# An antibody Fv against PH0637, side chain by side chain

Let's begin with an asparagine. It sits where a loop turns into a helix on our target, the UPF0111 protein PH0637 from Pyrococcus horikoshii, with a proline just before it and several aspartates nearby. This polar, largely acidic patch is the surface our antibody Fv faces.

Here is the target: MIKMQVWKKLFAKSPFKPLIRHAEVVVQTVETLEKALDSWARGDYENMKEYAKKVDDLEDIADKIKSELRDSITSKLLMPVQRTDILEYLHMQDKIADAAEDTAKWLLIKRNLDSIPNDIKDIILKMGKESIKAAKLVYEAIKQLDNVLESGFAEKEIKKEYKIIKQIEEVESKIDGLDSKLMEIVFTSELDWKDGLYILNIARTLSNISDKAKDTAERIRVLMNK

And here is the starting design: VH: QVQLVQSGAEVKKPGASVKVSCETSGYTFTDYGISWVRQAPGHGLEWMGWISAYNKATSYAQKLQGRVTMTTDTSTSTAYMELRSLRSDDTAVYYCARTSYKPSDWVRFDYWGQGTLVTVSS VL: DIQMTQSPSSVSASVGDRVTITCRASQTISDNLAWFQHKPGKAPKLLIYKASTLESGVPSRFSGSGSGTDFTLTISSLQPEDFATYYCQQYNYYPYTFGQGTRLEIK

The predicted pose of the binder on its target:
Amino acid sequence: MIKMQVWKKLFAKSPFKPLIRHAEVVVQTVETLEKALDSWARGDYENMKEYAKKVDDLEDIADKIKSELRDSITSKLLMPVQRTDILEYLHMQDKIADAAEDTAKWLLIKRNLDSIPNDIKDIILKMGKESIKAAKLVYEAIKQLDNVLESGFAEKEIKKEYKIIKQIEEVESKIDGLDSKLMEIVFTSELDWKDGLYILNIARTLSNISDKAKDTAERIRVLMNK
Amino acid sequence: QVQLVQSGAEVKKPGASVKVSCETSGYTFTDYGISWVRQAPGHGLEWMGWISAYNKATSYAQKLQGRVTMTTDTSTSTAYMELRSLRSDDTAVYYCARTSYKPSDWVRFDYWGQGTLVTVSS
Amino acid sequence: DIQMTQSPSSVSASVGDRVTITCRASQTISDNLAWFQHKPGKAPKLLIYKASTLESGVPSRFSGSGSGTDFTLTISSLQPEDFATYYCQQYNYYPYTFGQGTRLEIK
Repeated sequence: MIKMQVWKKLFAKSPFKPLIRHAEVVVQTVETLEKALDSWARGDYENMKEYAKKVDDLEDIADKIKSELRDSITSKLLMPVQRTDILEYLHMQDKIADAAEDTAKWLLIKRNLDSIPNDIKDIILKMGKESIKAAKLVYEAIKQLDNVLESGFAEKEIKKEYKIIKQIEEVESKIDGLDSKLMEIVFTSELDWKDGLYILNIARTLSNISDKAKDTAERIRVLMNK
Repeated sequence: QVQLVQSGAEVKKPGASVKVSCETSGYTFTDYGISWVRQAPGHGLEWMGWISAYNKATSYAQKLQGRVTMTTDTSTSTAYMELRSLRSDDTAVYYCARTSYKPSDWVRFDYWGQGTLVTVSS
Repeated sequence: DIQMTQSPSSVSASVGDRVTITCRASQTISDNLAWFQHKPGKAPKLLIYKASTLESGVPSRFSGSGSGTDFTLTISSLQPEDFATYYCQQYNYYPYTFGQGTRLEIK
């Protein structure tokens, strides 16, 4: 109720400022997931579990912000961009936090990791680091879109936006390469197939983080073209 | 200035137990694990197992399962390895080594104790 | 368990020589391979980890290479202090296993 008034005031200043606030929580979610992954790889189940709980809490906060923003967008709000484009962006950006929570849930399933080779753990950790980078670049991209609007769509600011979007695409491509390498190792190693399934599902959820980051960047292209 | 200092040499009869201590200094004890490695006369190095100083989780070499116990005392920054039901082929120099928790680094035994000779004879 | 096989089992060399020691794993271990130097009466000393990364404080005459199953330790110009037994160790698969050792002796 009082938060509804805050969101309406932010939309009045810029259609992108509420999306920036949501992105801040998404970044916190993925940064907390990295701490869970680090603890997981060390075999520190209790710290990993604590961080996984924090990921769940932050994803709940991101989902709540998304719902409040959706309820704040009415036909009476005059905005320079279409309401459906804002809502589609918000949906994609929120899916980044959803994918992070999915990763955390998979980490909790296995308490003892002795059967998981260290080269697999190393690739998972690299995918995690790149996922953080992708989420941070999404945050930078939505902030830069606000700069583009404030400048009256100055060419210099638009160029900066496309550079950030390209960086997101490069990170997503790097994660896809790591995922392919991991799949090859799982299918050509002596790994128990239940462990293989466990690892491939963790990798898939991490890939989803970057996939949703790339999808969000594509929505920025839509928001920027008027 | 990282140091690992082990307890002194021991002579034991077959069937007895031995407990070797490894007192650490110069770093935060709970930031690393401790591995135990032994070398029998005329043989190479053999990894026995490790313990996390943080959560006390252990992993032992399968051939030693049931005979070995690794523990830590955080208040004294000391790791212990106890080997039970000693046989003559357990005669070896026993080493503790600091082990990183990171997967790509954790076999990185960067600092070692001086070694403890355990002799098992009748 | 992953078997690590070193070659040769011993080598005699002179100061200034280039020495190469090989290590073969029974299955791929990626680059999760370490090299240790062990002198009588002393603790083993880590030289190389991740197949090719030199441990801090280790002389640059030591180098490592390889990935997968075949690995090499090279000492480019042998010094008097390098006479020791050298071990490879894999740390990709539990339990972590050592090679049988290569004894480097003065000629």

Every structure and outcome here is computed rather than measured, with each effect on binding read from a modelled complex and how its interface scores. Numbering runs sequentially along each chain. Antibody residues carry VH or VL, and residues without a chain label belong to the target.

At the outset, VL Y91 and VL N92 hydrogen-bond to our asparagine, N118, while VL S30 and VL N92 engage D119. VL Y93 rests on P117, VL Y94 rests on D114, and VL K50 forms a salt bridge with D122. VH also reaches D114, along with K121, L125 and the stretch from A41 to N47. Each variant is built on the best design so far, the incumbent, and compared with it.

## 1. VH S59→A

We start in CDR-H2 with VH S59→A, which probably scores below the incumbent. The serine hydroxyl hydrogen-bonds to the target's D114, and alanine has no such group to offer. That is a plausible cost, though the modelled pose is too uncertain to tell us what alanine does instead. Serine stays.

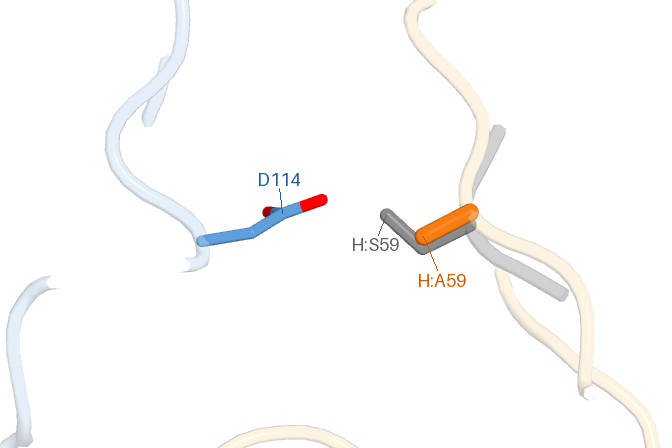
VH S59→A beside target D114, with the old side chain in gray, the new one in orange and the target in blue. Only one of the repeated predictions is pictured each time, with dashes for its possible hydrogen bonds; the description keeps to bonds found in a majority of the models.

## 2. VL T28→Q

VL T28→Q, in CDR-L1, is predicted to stabilize the complex. Neither threonine nor glutamine keeps a consistent hold on the target, so local contacts don't explain it. The differences appear in CDR-H3, where VH W106 settles against K121 and D122 and hydrogen-bonds to the latter, while VH P103 leaves A41. The benefit may be indirect. We carry glutamine forward.

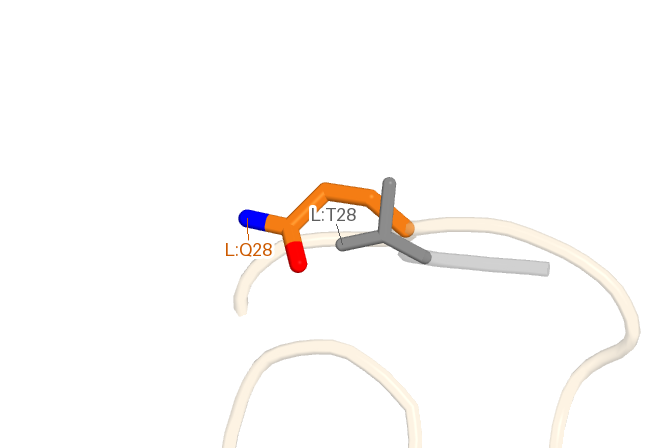
VL T28→Q, with no target residue near enough to draw.

## 3. VL N92→H

With VL N92→H, the Fv is far less likely to bind, by the model. Consider what this CDR-L3 asparagine does. It pairs backbone to backbone with N118, hydrogen-bonds to the main chain of N118 and D119, and both bonds to and lies against D119 itself.

With histidine, no reliable pose emerges. Bonds to a main chain demand precise geometry, so I infer that the bulkier ring cannot stand in for the compact amide. We keep asparagine.

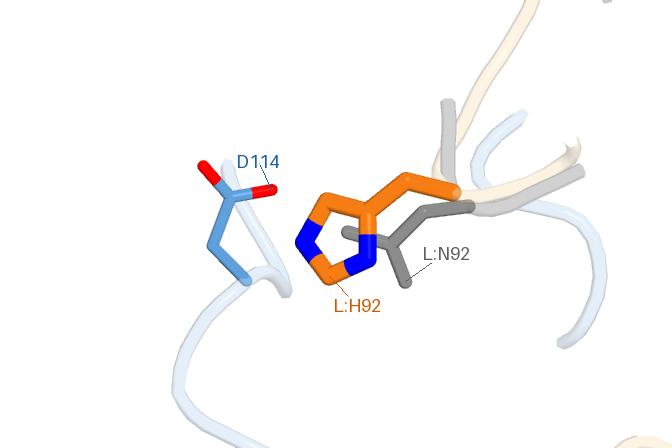
VL N92→H with target D114, the old binder superimposed on the new pose.

## 4. VH Y54→H and VH S104→A

Together, VH Y54→H and VH S104→A score about level with the incumbent. In CDR-H2, tyrosine leans on D44 and hydrogen-bonds to N47, whereas histidine hydrogen-bonds to both. At VH 104, in CDR-H3, neither residue has a lasting contact. Meanwhile VH Y101 gains bonds to the backbone of A41 and R42, and VH P103 slips off L125. These shifts may cancel out, and neither replacement is kept.

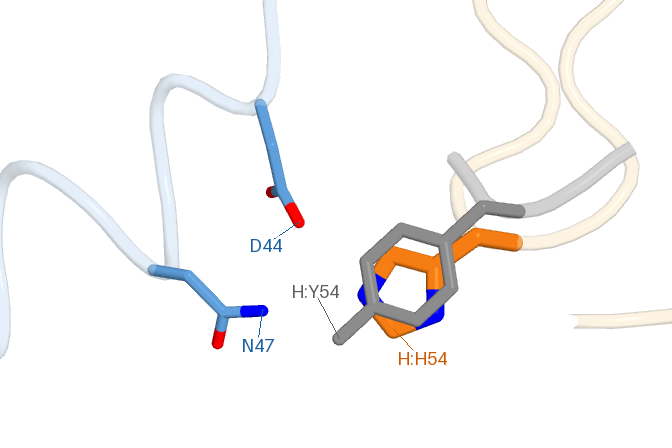
VH Y54→H next to target D44 and N47.

## 5. VH S59→N and VH S104→G

Another pair, VH S59→N and VH S104→G, scores above the incumbent. Asparagine preserves the hydrogen bond to D114 that serine makes and alanine cannot. At VH 104, glycine bonds to D122 through its backbone, where serine has no steady partner, perhaps because glycine lets the loop bend more freely. VL S30 also regains its bond to D119. We cannot divide the credit between the two replacements, and both go forward.

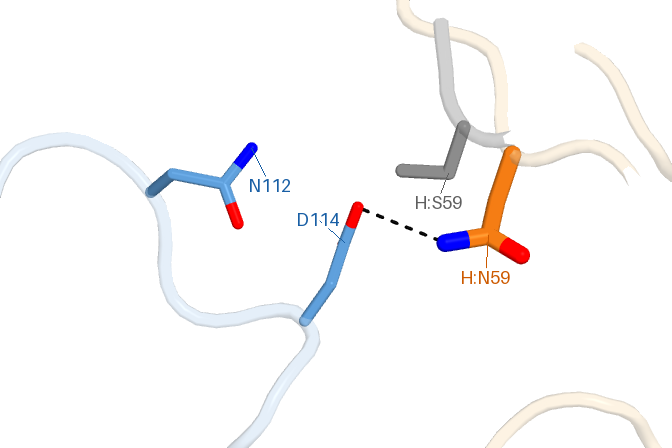
VH S59→N with target N112 and D114.

## 6. VH P103→V

VH P103→V probably makes binding less likely, by the model. Proline and valine both sit against L125, so we look to the rest of CDR-H3. VH G104 loses its backbone bond to D122, and VH W106 shifts its packing from K121 and D122 to R42 and L125. Proline's ring restricts the backbone and may hold this loop in a useful shape. It remains in place.

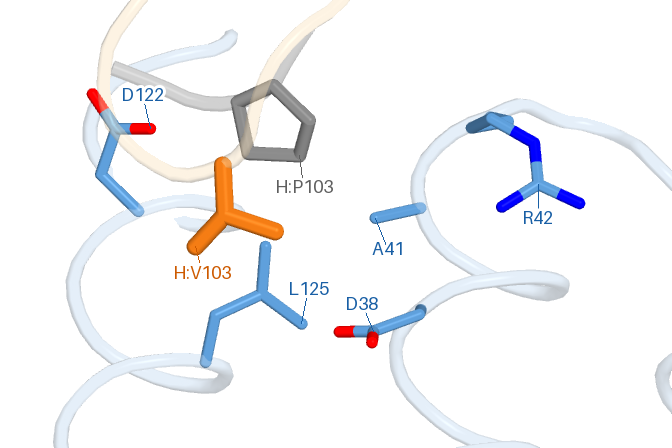
VH P103→V among target D38, A41, R42, D122 and L125.

## 7. VL N32→T

Back in CDR-L1, VL N32→T leaves predicted stability about where it is. Asparagine only grazes N118, D119 and D122, while threonine rests against D119. Elsewhere, VH W106 trades its hydrogen bond with D122 for one to the backbone of N118, and VH N55 and VH Y101 pick up bonds too. New contacts, you see, need not add up to a gain. The incumbent stands.

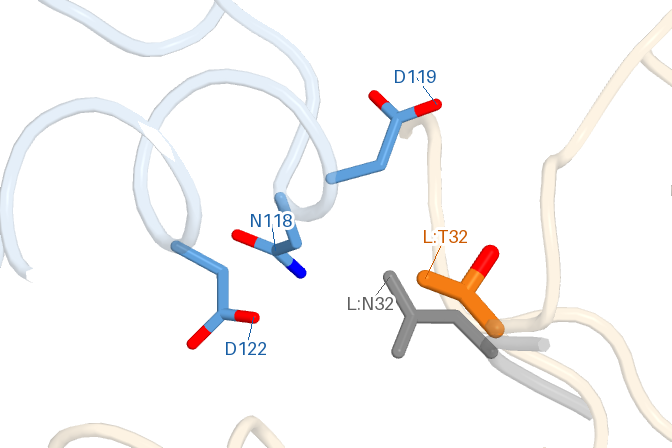
VL N32→T facing target N118, D119 and D122.

## 8. VL N32→Y

At the same position, VL N32→Y is predicted to stabilize the complex. Tyrosine lies across N118, D119 and D122, the very residues asparagine only brushes, and hydrogen-bonds to D122. The likely explanation is reach: a broad ring tipped with a hydroxyl can cover a turn of helix that asparagine and threonine are too short to span. Tyrosine joins the incumbent.

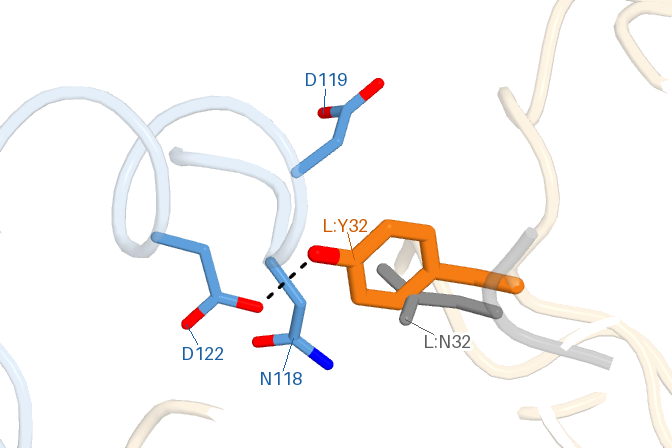
VL N32→Y facing target N118, D119 and D122.

## 9. VL Y91→Q

The variant with VL Y91→Q is about as likely to bind as the incumbent, by the model. This CDR-L3 position bonds to N118 through its own backbone, and glutamine does so too, which probably explains the tolerance. Some packing rearranges, with VH W106 moving from K121 and D122 to L125, to no net advantage. We stay with tyrosine.

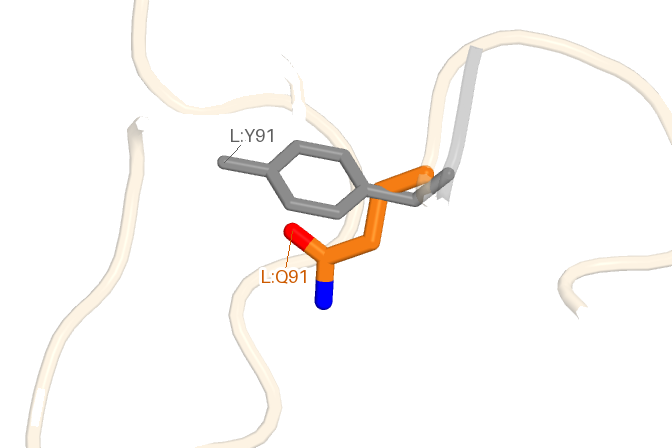
VL Y91→Q, with no target residue close enough to appear.

## 10. VH W106→D

Next comes VH W106→D, which scores about the same as the incumbent. Tryptophan touches A41, N118, K121 and D122 and hydrogen-bonds to D122, while aspartate holds on to none of them. New contacts from VH Y54 to R42 and from VH P103 to A41 may compensate, but the contacts don't fully explain so small an effect. Tryptophan is retained.

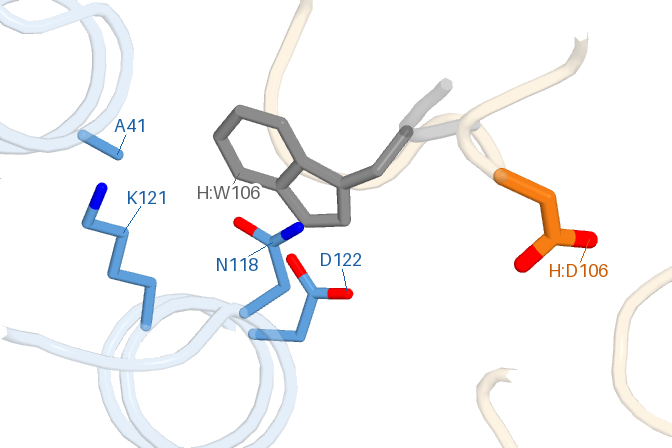
VH W106→D with target A41, N118, K121 and D122.

## 11. VH A57→K

VH A57→K, in CDR-H2, scores slightly above the incumbent. Alanine makes no persistent contact, whereas lysine's long, positively charged side chain forms a salt bridge with D114. Salt bridges at a protein surface compete with water, which may be why the gain is modest. Lysine is carried forward.

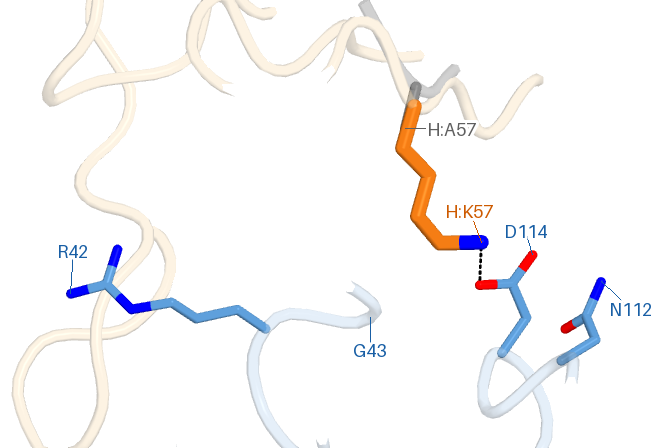
VH A57→K near target R42, G43, N112 and D114.

## 12. VL Q27→H

VL Q27→H makes little difference to the predicted stability of the complex. Both side chains lie against E190, in a target loop, so this CDR-L1 contact seems to accept either an amide or a ring. VH W106 loses touch with K121, and VL Y96 loses a hydrogen bond to N118, without evident cost. Glutamine stays.

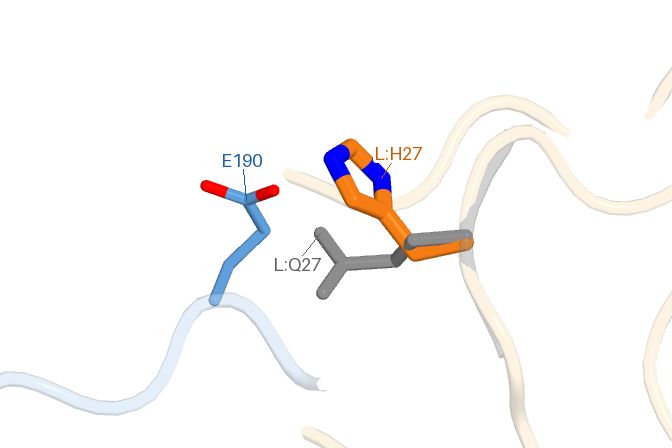
VL Q27→H beside target E190.

## 13. VH Y54→S

With VH Y54→S, the design scores roughly even with the incumbent. Tyrosine here hydrogen-bonds to D44 and N47 and rests on D44, while the much shorter serine has no regular partner. Histidine is also tolerated in the earlier paired variant, so this part of the interface appears to contribute little. The incumbent is unchanged.

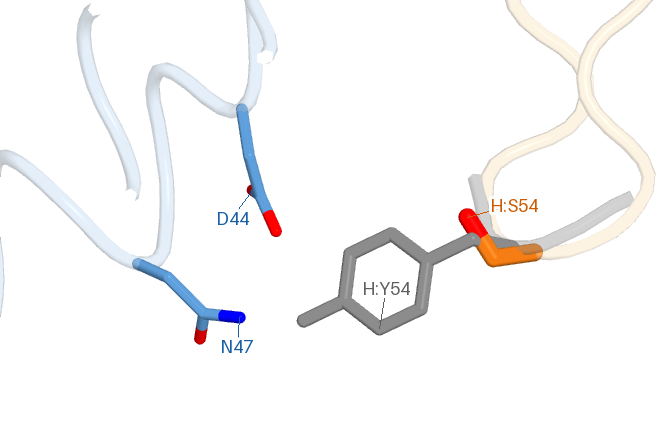
VH Y54→S next to target D44 and N47.

## 14. VL Y32→N

VL Y32→N is predicted to destabilize the complex. The ring's packing and its hydrogen bond to D122 give way to glancing contact with N118, D119 and D122. VH G104 also loses its bond to D122, and VH Y54 its bond to N47. New CDR-H3 contacts with R42 and K121 apparently cannot make up the difference. This mirrors variant 8, and we keep tyrosine.

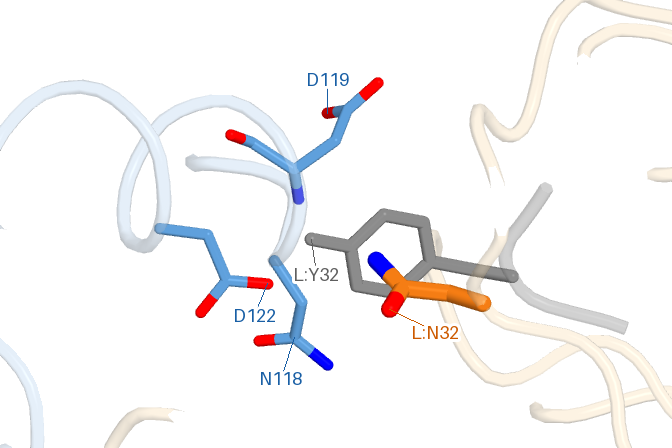
VL Y32→N with target N118, D119 and D122.

## What this target wants from a binder

The best design overall is variant 11, which carries VH A57→K, VH S59→N, VH S104→G, VL T28→Q and VL N32→Y. It scores far above the start, and its interface is predicted with confidence.

Here is its sequence: VH: QVQLVQSGAEVKKPGASVKVSCETSGYTFTDYGISWVRQAPGHGLEWMGWISAYNKKTNYAQKLQGRVTMTTDTSTSTAYMELRSLRSDDTAVYYCARTSYKPGDWVRFDYWGQGTLVTVSS VL: DIQMTQSPSSVSASVGDRVTITCRASQQISDYLAWFQHKPGKAPKLLIYKASTLESGVPSRFSGSGSGTDFTLTISSLQPEDFATYYCQQYNYYPYTFGQGTRLEIK

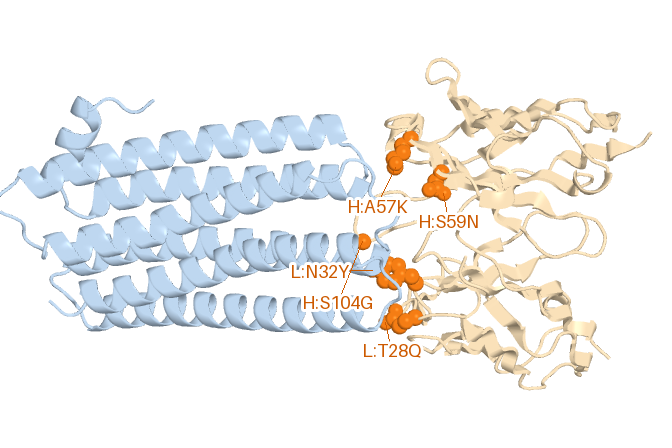
The whole final complex, with the target in pale blue, the binder in pale orange and the side chains that differ from the start as orange spheres.

So we return to N118 and its neighbors D119 and D122. Here the predictions favor a compact asparagine at VL 92, bonding to the target's main chain, and a tyrosine at VL 32, spanning the helix surface. Toward D114, they favor a hydrogen-bonding side chain at VH 59 and, slightly, a lysine at VH 57. In CDR-H3 they lean toward proline at VH 103, while glycine at VH 104 is supported only in company with VH N59. They also prefer glutamine at VL 28, for no clear structural reason.

VH 54, VH 106, VL 27 and VL 91 tolerate the replacements tried, even though all of them touch the target. What the predictions advise against is histidine at VL 92, a short side chain at VL 32, and probably alanine at VH 59 or valine at VH 103.